# Shaping a minibinder to a Schaedlerella nucleotidyltransferase domain protein

The surface this binder covers has two parts: a long helix near the target's C-terminus, lined with aromatic, aliphatic and charged side chains, and a patch where a shorter helix lies beside a strand. The target is a nucleotidyltransferase domain-containing protein from Schaedlerella, and the binder is a 93-residue, three-helix minibinder.

Target sequence: MKLDSWEKRRELLVRFQSELIQAFPDESDYNVYVFGSFIRRDFKPGISDIDLIIYCNDFLKRCDIYDFCSQFFEQEQLPCDILEYSYMPEGYIFATGILNAFPMTDYYPKALRDELYVITRNYQRYLERQEIKKKYLRWDYLINKARLEKEEERAHGRHSE

Starting binder: NSEENEKAIEELKEEMDEMFEDAADELLELVKDGEATKKILRKLYKSFKKQLKKAVRKAVDNYDLSKDEKAEVFYKADELLFDLKLGIQVALQ

Co-folded model of the target and the binder:
Amino acid sequence: MKLDSWEKRRELLVRFQSELIQAFPDESDYNVYVFGSFIRRDFKPGISDIDLIIYCNDFLKRCDIYDFCSQFFEQEQLPCDILEYSYMPEGYIFATGILNAFPMTDYYPKALRDELYVITRNYQRYLERQEIKKKYLRWDYLINKARLEKEEERAHGRHSE
Amino acid sequence: NSEENEKAIEELKEEMDEMFEDAADELLELVKDGEATKKILRKLYKSFKKQLKKAVRKAVDNYDLSKDEKAEVFYKADELLFDLKLGIQVALQ
Repeated sequence: MKLDSWEKRRELLVRFQSELIQAFPDESDYNVYVFGSFIRRDFKPGISDIDLIIYCNDFLKRCDIYDFCSQFFEQEQLPCDILEYSYMPEGYIFATGILNAFPMTDYYPKALRDELYVITRNYQRYLERQEIKKKYLRWDYLINKARLEKEEERAHGRHSE
Repeated sequence: NSEENEKAIEELKEEMDEMFEDAADELLELVKDGEATKKILRKLYKSFKKQLKKAVRKAVDNYDLSKDEKAEVFYKADELLFDLKLGIQVALQ
């Protein structure tokens, strides 16, 4: 399918929405959002991908929705970048990410409503960011240690040639 | 019963922690071996997610978990999945 106009992209989204809801007819606990260039004028057919956000707190159902979305756009030969969210620590990034997105279902996540009370929860947001920072620092340490070990092995290998 | 479910959840969390440790070790070995490419790390991520899905589905199928018990299990799986995703992002910097 040539995606050289908004009308063609909209036709694809209507078909995607129809097939998604047919596969996952209980819409009470999930949504899929299309965002990025696919819904804007800067989309470049053959170059640009489609950006999706899947929101679902049911881990098993979200995995199944992910597989469906990935397969649907693979069949359309359209590269697809999929982000997955629940009410995990990245909830506020999810809320800001969907402000201008095109939703596939009518489900309105409770996490978005809670984001609107963020001012009274700034300390909780601070604590969530500290936990993410701890994980980042741990990974940064471990990965740099592994890279140093590789460099030491390369230096040793040169001496033994 | 709730005692049986509580024990099953604790055992599942331990199993998922073990899966994460194995995936983290594999990530670090790939970095050490100079094979931490985007394609390979994407395969590692998908393999880990598949293992988590299989373990969580087995628990949900074998035990009559309450809504809160399911939420606890789902939250743990997502925490580990996010943790590995972060490690992969750091490795690709």

Binder helix 1 and the end of helix 3 close around the target's W139 and I143 on the long helix. Helix 2 and the earlier part of helix 3 cover the target's F59, L60 and C63. All structures here, and all verdicts on whether binding rises, falls or holds, come from computation rather than measurement. Mutations are always in the binder, and each candidate is made from the running best and compared with it.

## D83N/L86I

Both positions lie on helix 3. D83 touches the target's K135, forms a salt bridge with R138 and hydrogen-bonds to W139, while L86 rests against K135, Y136 and W139.

The modelled interface holds level, and the starting design remains the running best. N83 loses the salt bridge but keeps the hydrogen bonding, and I86 meets the same neighbours as leucine. The charge at 83 therefore seems dispensable in this pairing.

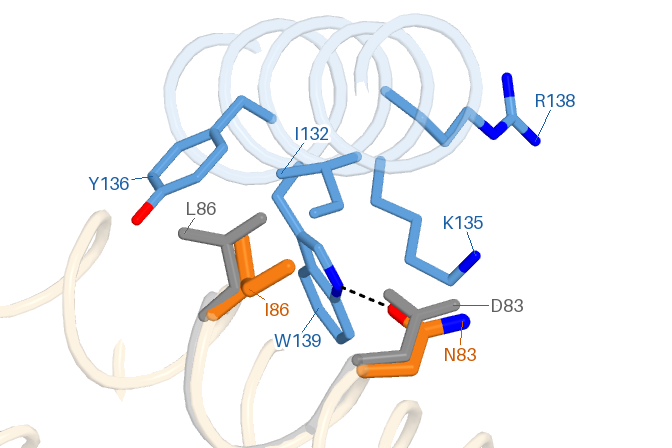
D83N/L86I near the target's K135, Y136, R138 and W139, with old side chains gray, new ones orange and target residues blue. Here and below, any dashes link polar atoms that lie close in one sampled model; a bond that most other predictions lack is treated as absent in the text.

## A24S

A24, on helix 1, sits against the target's W139.

Predicted binding is unchanged, so alanine stays. Serine still touches the tryptophan, probably because it is nearly as small, although the salt bridge from binder D83 to target R138 drops out.

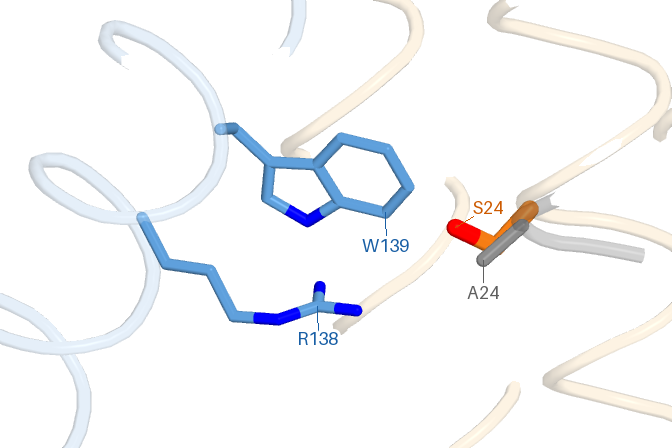
A24S beside the target's R138 and W139.

## V90K

Near the end of helix 3, V90 nestles among the target's Y136, W139, D140 and I143.

The candidate is expected to bind about as well, and is not kept. Lysine leaves Y136, stays against the others and forms a salt bridge with D140. The charge pair may simply repay the lost packing.

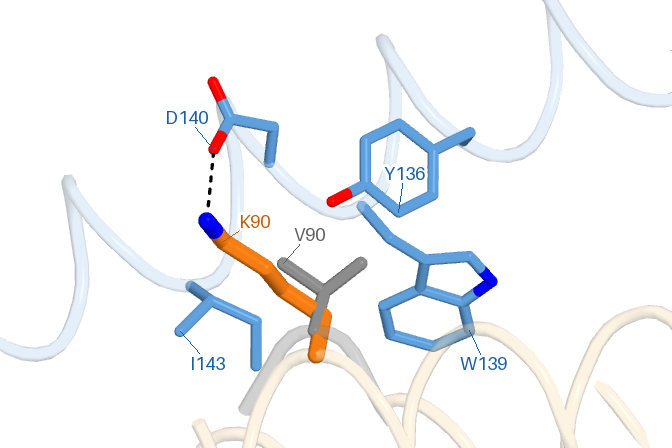
V90K among the target's Y136, W139, D140 and I143.

## R57E/F82S

R57, on helix 2, lies against the target's L60 and pairs with D64. F82, on helix 3, touches the target's E90 and I132.

The modelled interface neither improves nor deteriorates, and the running best stands. E57 retains L60 without the salt bridge, and S82 makes no lasting contact. Neither that bridge nor the aromatic ring appears essential.

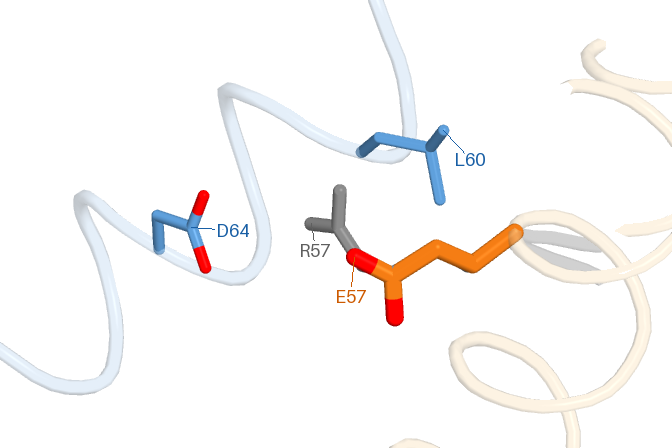
R57E with the target's L60 and D64.

## D78L/L86K

On helix 3, D78 forms a salt bridge with the target's R62, hydrogen-bonds to S86 and touches M88. Binder L86 lies against the target's K135, Y136 and W139.

This candidate is expected to be a weaker binder and is dropped. L78 touches the target's F59 and S86 but offers R62 no polar partner. K86 pairs with the target's E90 and keeps W139, leaving K135 and Y136. Either the unpartnered arginine or the charge in a nonpolar seat could be responsible.

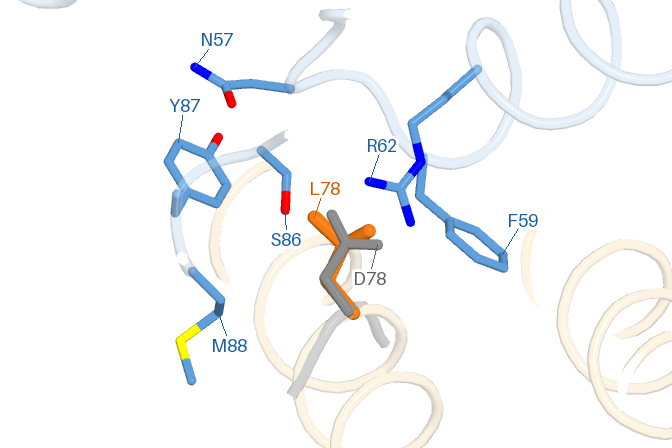
D78L with the target's F59, R62, S86 and M88.

## V31W/A77W

V31, on helix 1, fits against the target's I143, A146 and R147. A77, on helix 3, touches the target's F59.

The modelled interface deteriorates, and both mutations are discarded. W31 loses R147, while W77 reaches C63 as well as F59. Helix 2 gives up packing, notably binder L52 against F59 and V56 against L60. Bulky rings in place of small side chains may wedge the surfaces apart, though the blame cannot be divided between them.

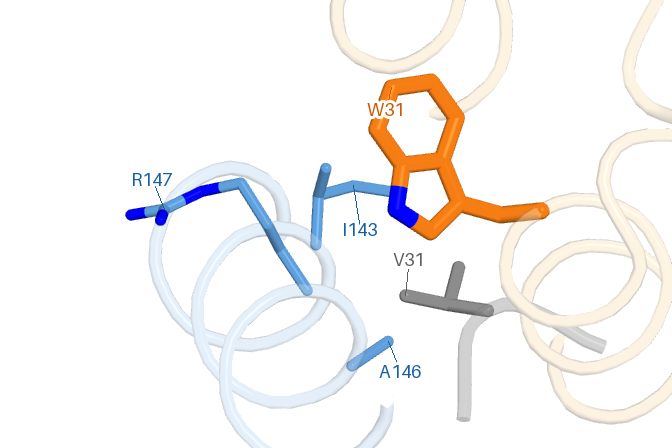
V31W against the target's I143, A146 and R147.

## K32Y

K32, on helix 1, forms salt bridges with the target's E149 and E153.

No change in binding is predicted, so lysine remains. The tyrosine lies along A146, E149 and K150 and hydrogen-bonds to E153. This edge of the site apparently accepts packing and a hydrogen bond in place of charge pairing.

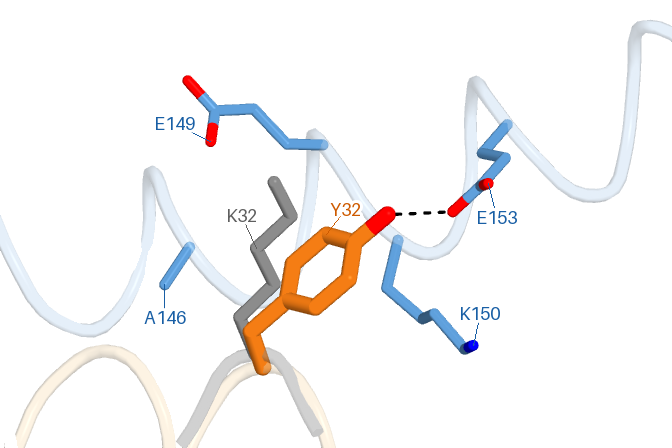
K32Y alongside the target's A146, E149, K150 and E153.

## Q93W

The binder's last residue, Q93, hydrogen-bonds to the target's Y136.

The modelled interface is no better and no worse, and the mutation is set aside. Tryptophan leans on Y136 instead, plausibly an even trade at a mobile chain end.

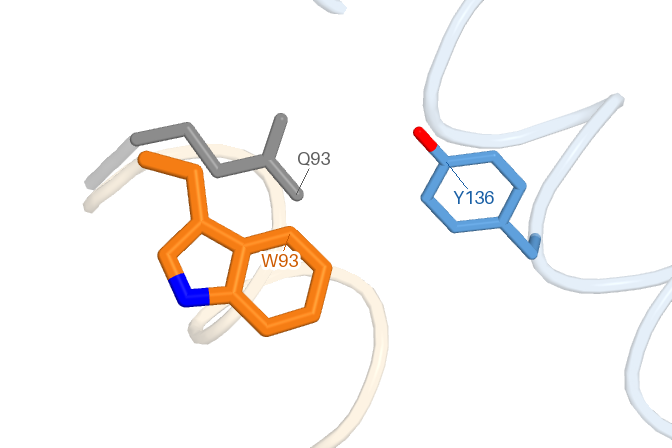
Q93W next to the target's Y136.

## Q89I

Q89, late in helix 3, has no persistent contact with the target.

The modelled interface improves, and Q89I becomes the running best. Isoleucine reaches the target's F94, and binder F82 now touches M88. The likely gain is hydrophobic, with a branched aliphatic group covering an aromatic ring that glutamine left unused.

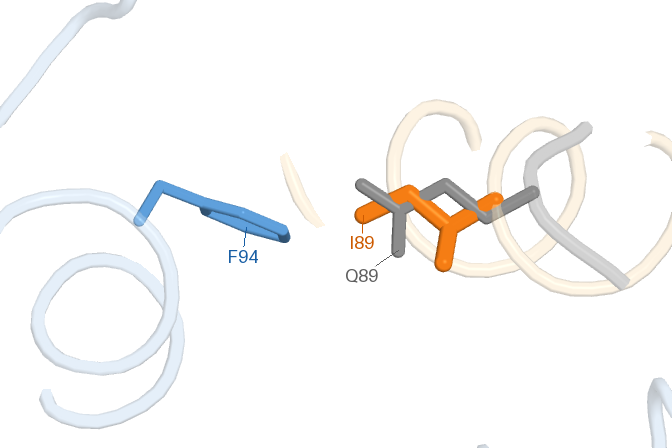
Q89I with the target's F94.

## L28Y/F74V

In the running best, L28 on helix 1 contacts the target's W139, L142 and I143. F74 on helix 3 covers the target's D58, F59 and L60.

The result is expected to be a weaker binder, and the pair is rejected. Y28 keeps L142 but leaves W139 and I143 for K145, A146 and E149, hydrogen-bonding to the last. V74 reaches only F59, which binder L52 no longer touches. Both hydrophobic patches lose cover, and either loss might explain the decline.

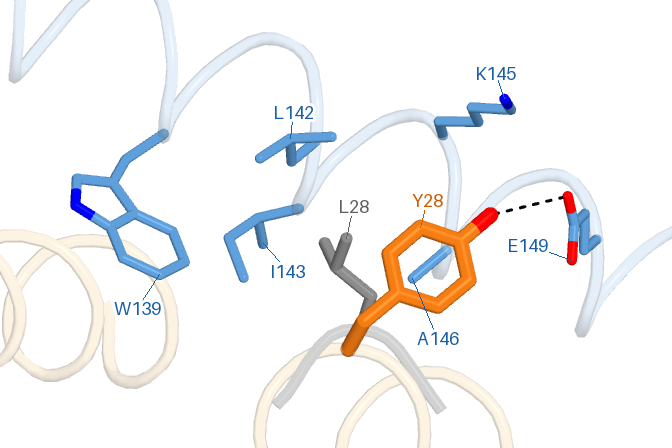
L28Y among the target's W139, L142, I143, A146 and E149.

## L86T/Q93K

L86 sits against the target's K135, Y136 and W139, while the terminal Q93 now only grazes R147.

Here the modelled interface deteriorates, leaving the running best as it is. T86 keeps the aromatic neighbours but loses K135, and K93 hydrogen-bonds to Y136. Isoleucine was tolerated at 86, whereas lysine and threonine both appear in poorer candidates. That suggests a need for aliphatic bulk, although none was tried alone.

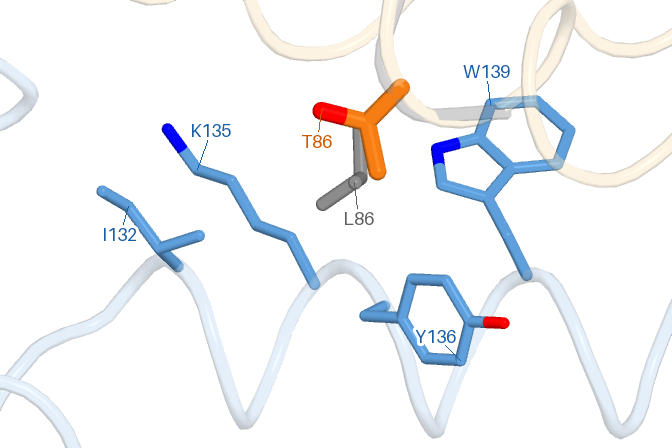
L86T beside the target's K135, Y136 and W139.

## K49L

K49, on helix 2, runs along the target's C63, Y66 and E84.

Expected binding stays much the same, and lysine is retained. Leucine keeps C63 and Y66 but not E84, while binder K38 and R42 gain salt bridges to the target's D49. Leucine can probably stand in for the hydrocarbon stem of lysine.

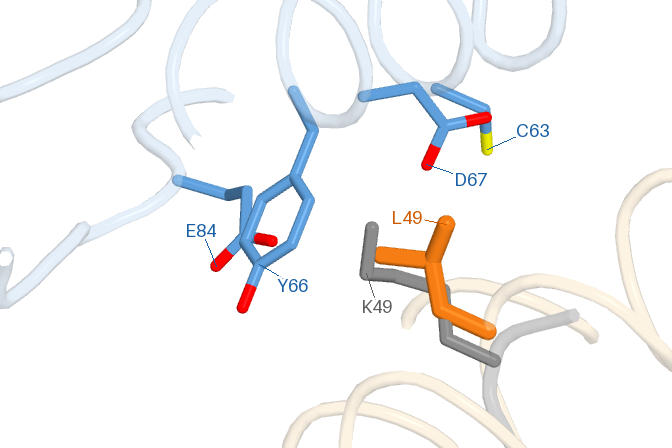
K49L with the target's C63, Y66 and E84.

## A24S on the Q89I background

A24 still rests against the target's W139.

The modelled interface again holds steady, and serine is not adopted. This time it only brushes R138 and W139, so the hydroxyl seems to find nothing useful.

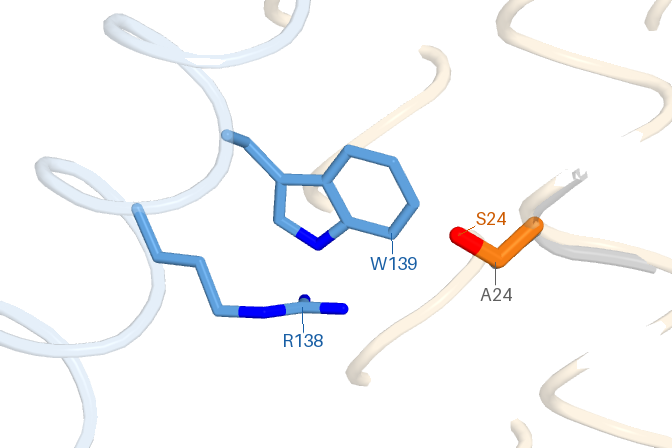
A24S near the target's R138 and W139.

## Y45H/E79W

Y45, on helix 2, hydrogen-bonds to the target's E84. E79, on helix 3, has only glancing contact with the target's M88 and K135.

A weaker binder is predicted, so neither mutation is kept. H45 has no stable partner, while W79 spreads over the target's M88, P89, E131, I132 and K135. Broader contact does not rescue the pair: the lost hydrogen bond may matter, or the tryptophan may fit poorly.

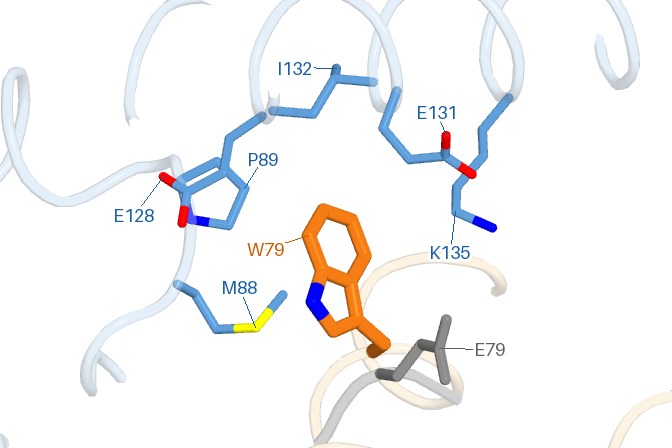
E79W among the target's M88, P89, E131, I132 and K135.

## K32R/D78S

K32 touches the target's E149 and forms a salt bridge with E153. D78 forms one with the target's R62.

This candidate is expected to be a stronger binder and takes over as the running best, carrying Q89I with it. R32 pairs with E149, and S78 hydrogen-bonds to R62. On helix 2, binder K38 gains a salt bridge to the target's D49, and Y45 settles against Y66.

Serine preserves a polar partner for R62, as leucine did not, and may be easier to bury than aspartate. Neither mutation was tried alone, so the credit stays with the pair.

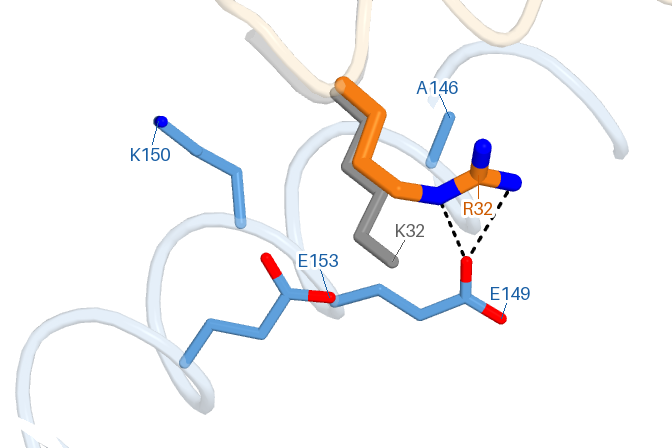
K32R near the target's E149 and E153.

## K85Y

K85, on helix 3, just reaches the target's I82 and L83.

The modelled interface is essentially unchanged, and lysine stays. Tyrosine rests against L83, but the hydrogen bond from binder K46 to target S70 disappears, perhaps offsetting any gain.

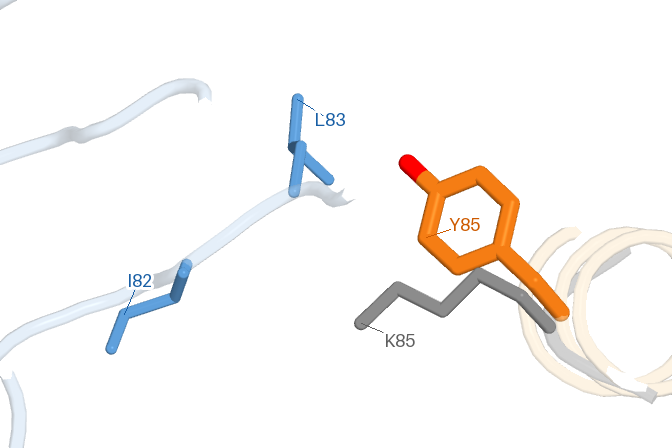
K85Y beside the target's I82 and L83.

## M19Y/K50N

Neither M19 on helix 1 nor K50 on helix 2 makes sustained contact with the target.

Predicted binding does not move, and the running best is unchanged. The new side chains also stay clear of the target, which probably explains the indifference. Nearby, binder K49 swaps its salt bridge from the target's E84 to D67.

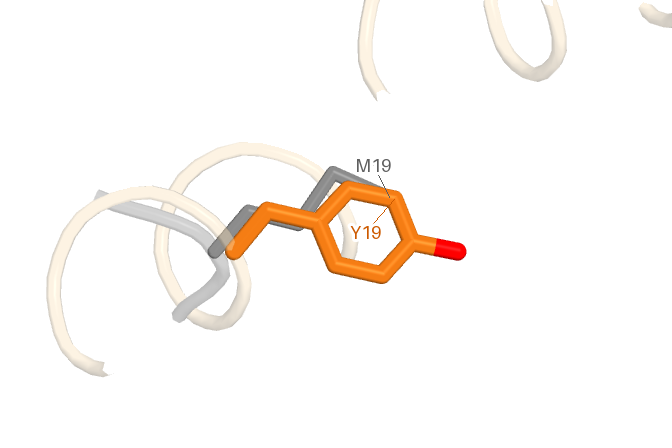
M19Y, with no target residue close enough to be drawn.

## The final design and what this target wants

The best design overall is K32R/D78S/Q89I. It is expected to be a far stronger binder than the start, and its interface is modelled with confidence.

Final binder: NSEENEKAIEELKEEMDEMFEDAADELLELVRDGEATKKILRKLYKSFKKQLKKAVRKAVDNYDLSKDEKAEVFYKASELLFDLKLGIIVALQ

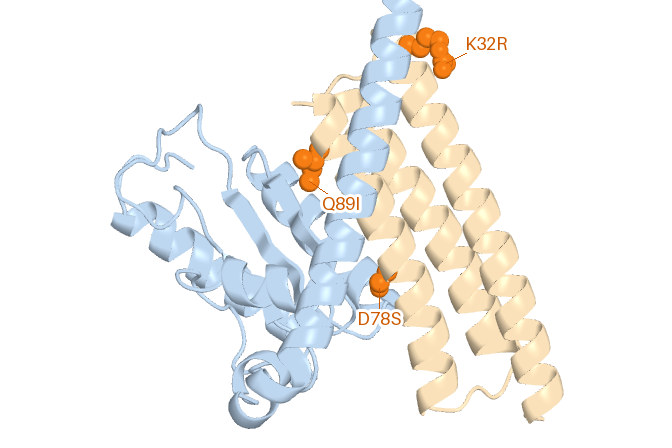
The whole final complex, target pale blue and binder pale orange, with side chains that differ from the start as orange spheres.

The predictions favor close nonpolar cover on both parts of the site. Binder F20, A24, L27, L28, V31 and V90 enclose the target's W139 and I143, while L52, V56, V60, F74 and A77 cover its F59 and L60. Position 86 appears to suit leucine or isoleucine. Isoleucine at 89 is the one improvement traced to a single mutation, although its contact with the target's F94 is not evident in the final model.

Around these patches, the predictions favor arginine at 32, facing the target's E149, together with serine at 78, facing R62. Binder Y45 is worth keeping for the target's Y66 and E84, and K38 and R42 complement the acidic D49 and D81. Individual salt bridges often seem negotiable, as at binder positions 32, 57 and 83.

The changes to avoid are known only in pairs: tryptophans at 31 and 77, tyrosine at 28 with valine at 74, histidine at 45 with tryptophan at 79, and lysine or threonine at 86 alongside leucine at 78 or lysine at 93, respectively. Overall, the predictions favor filling unused hydrophobic space with modest side chains while leaving the existing packing intact.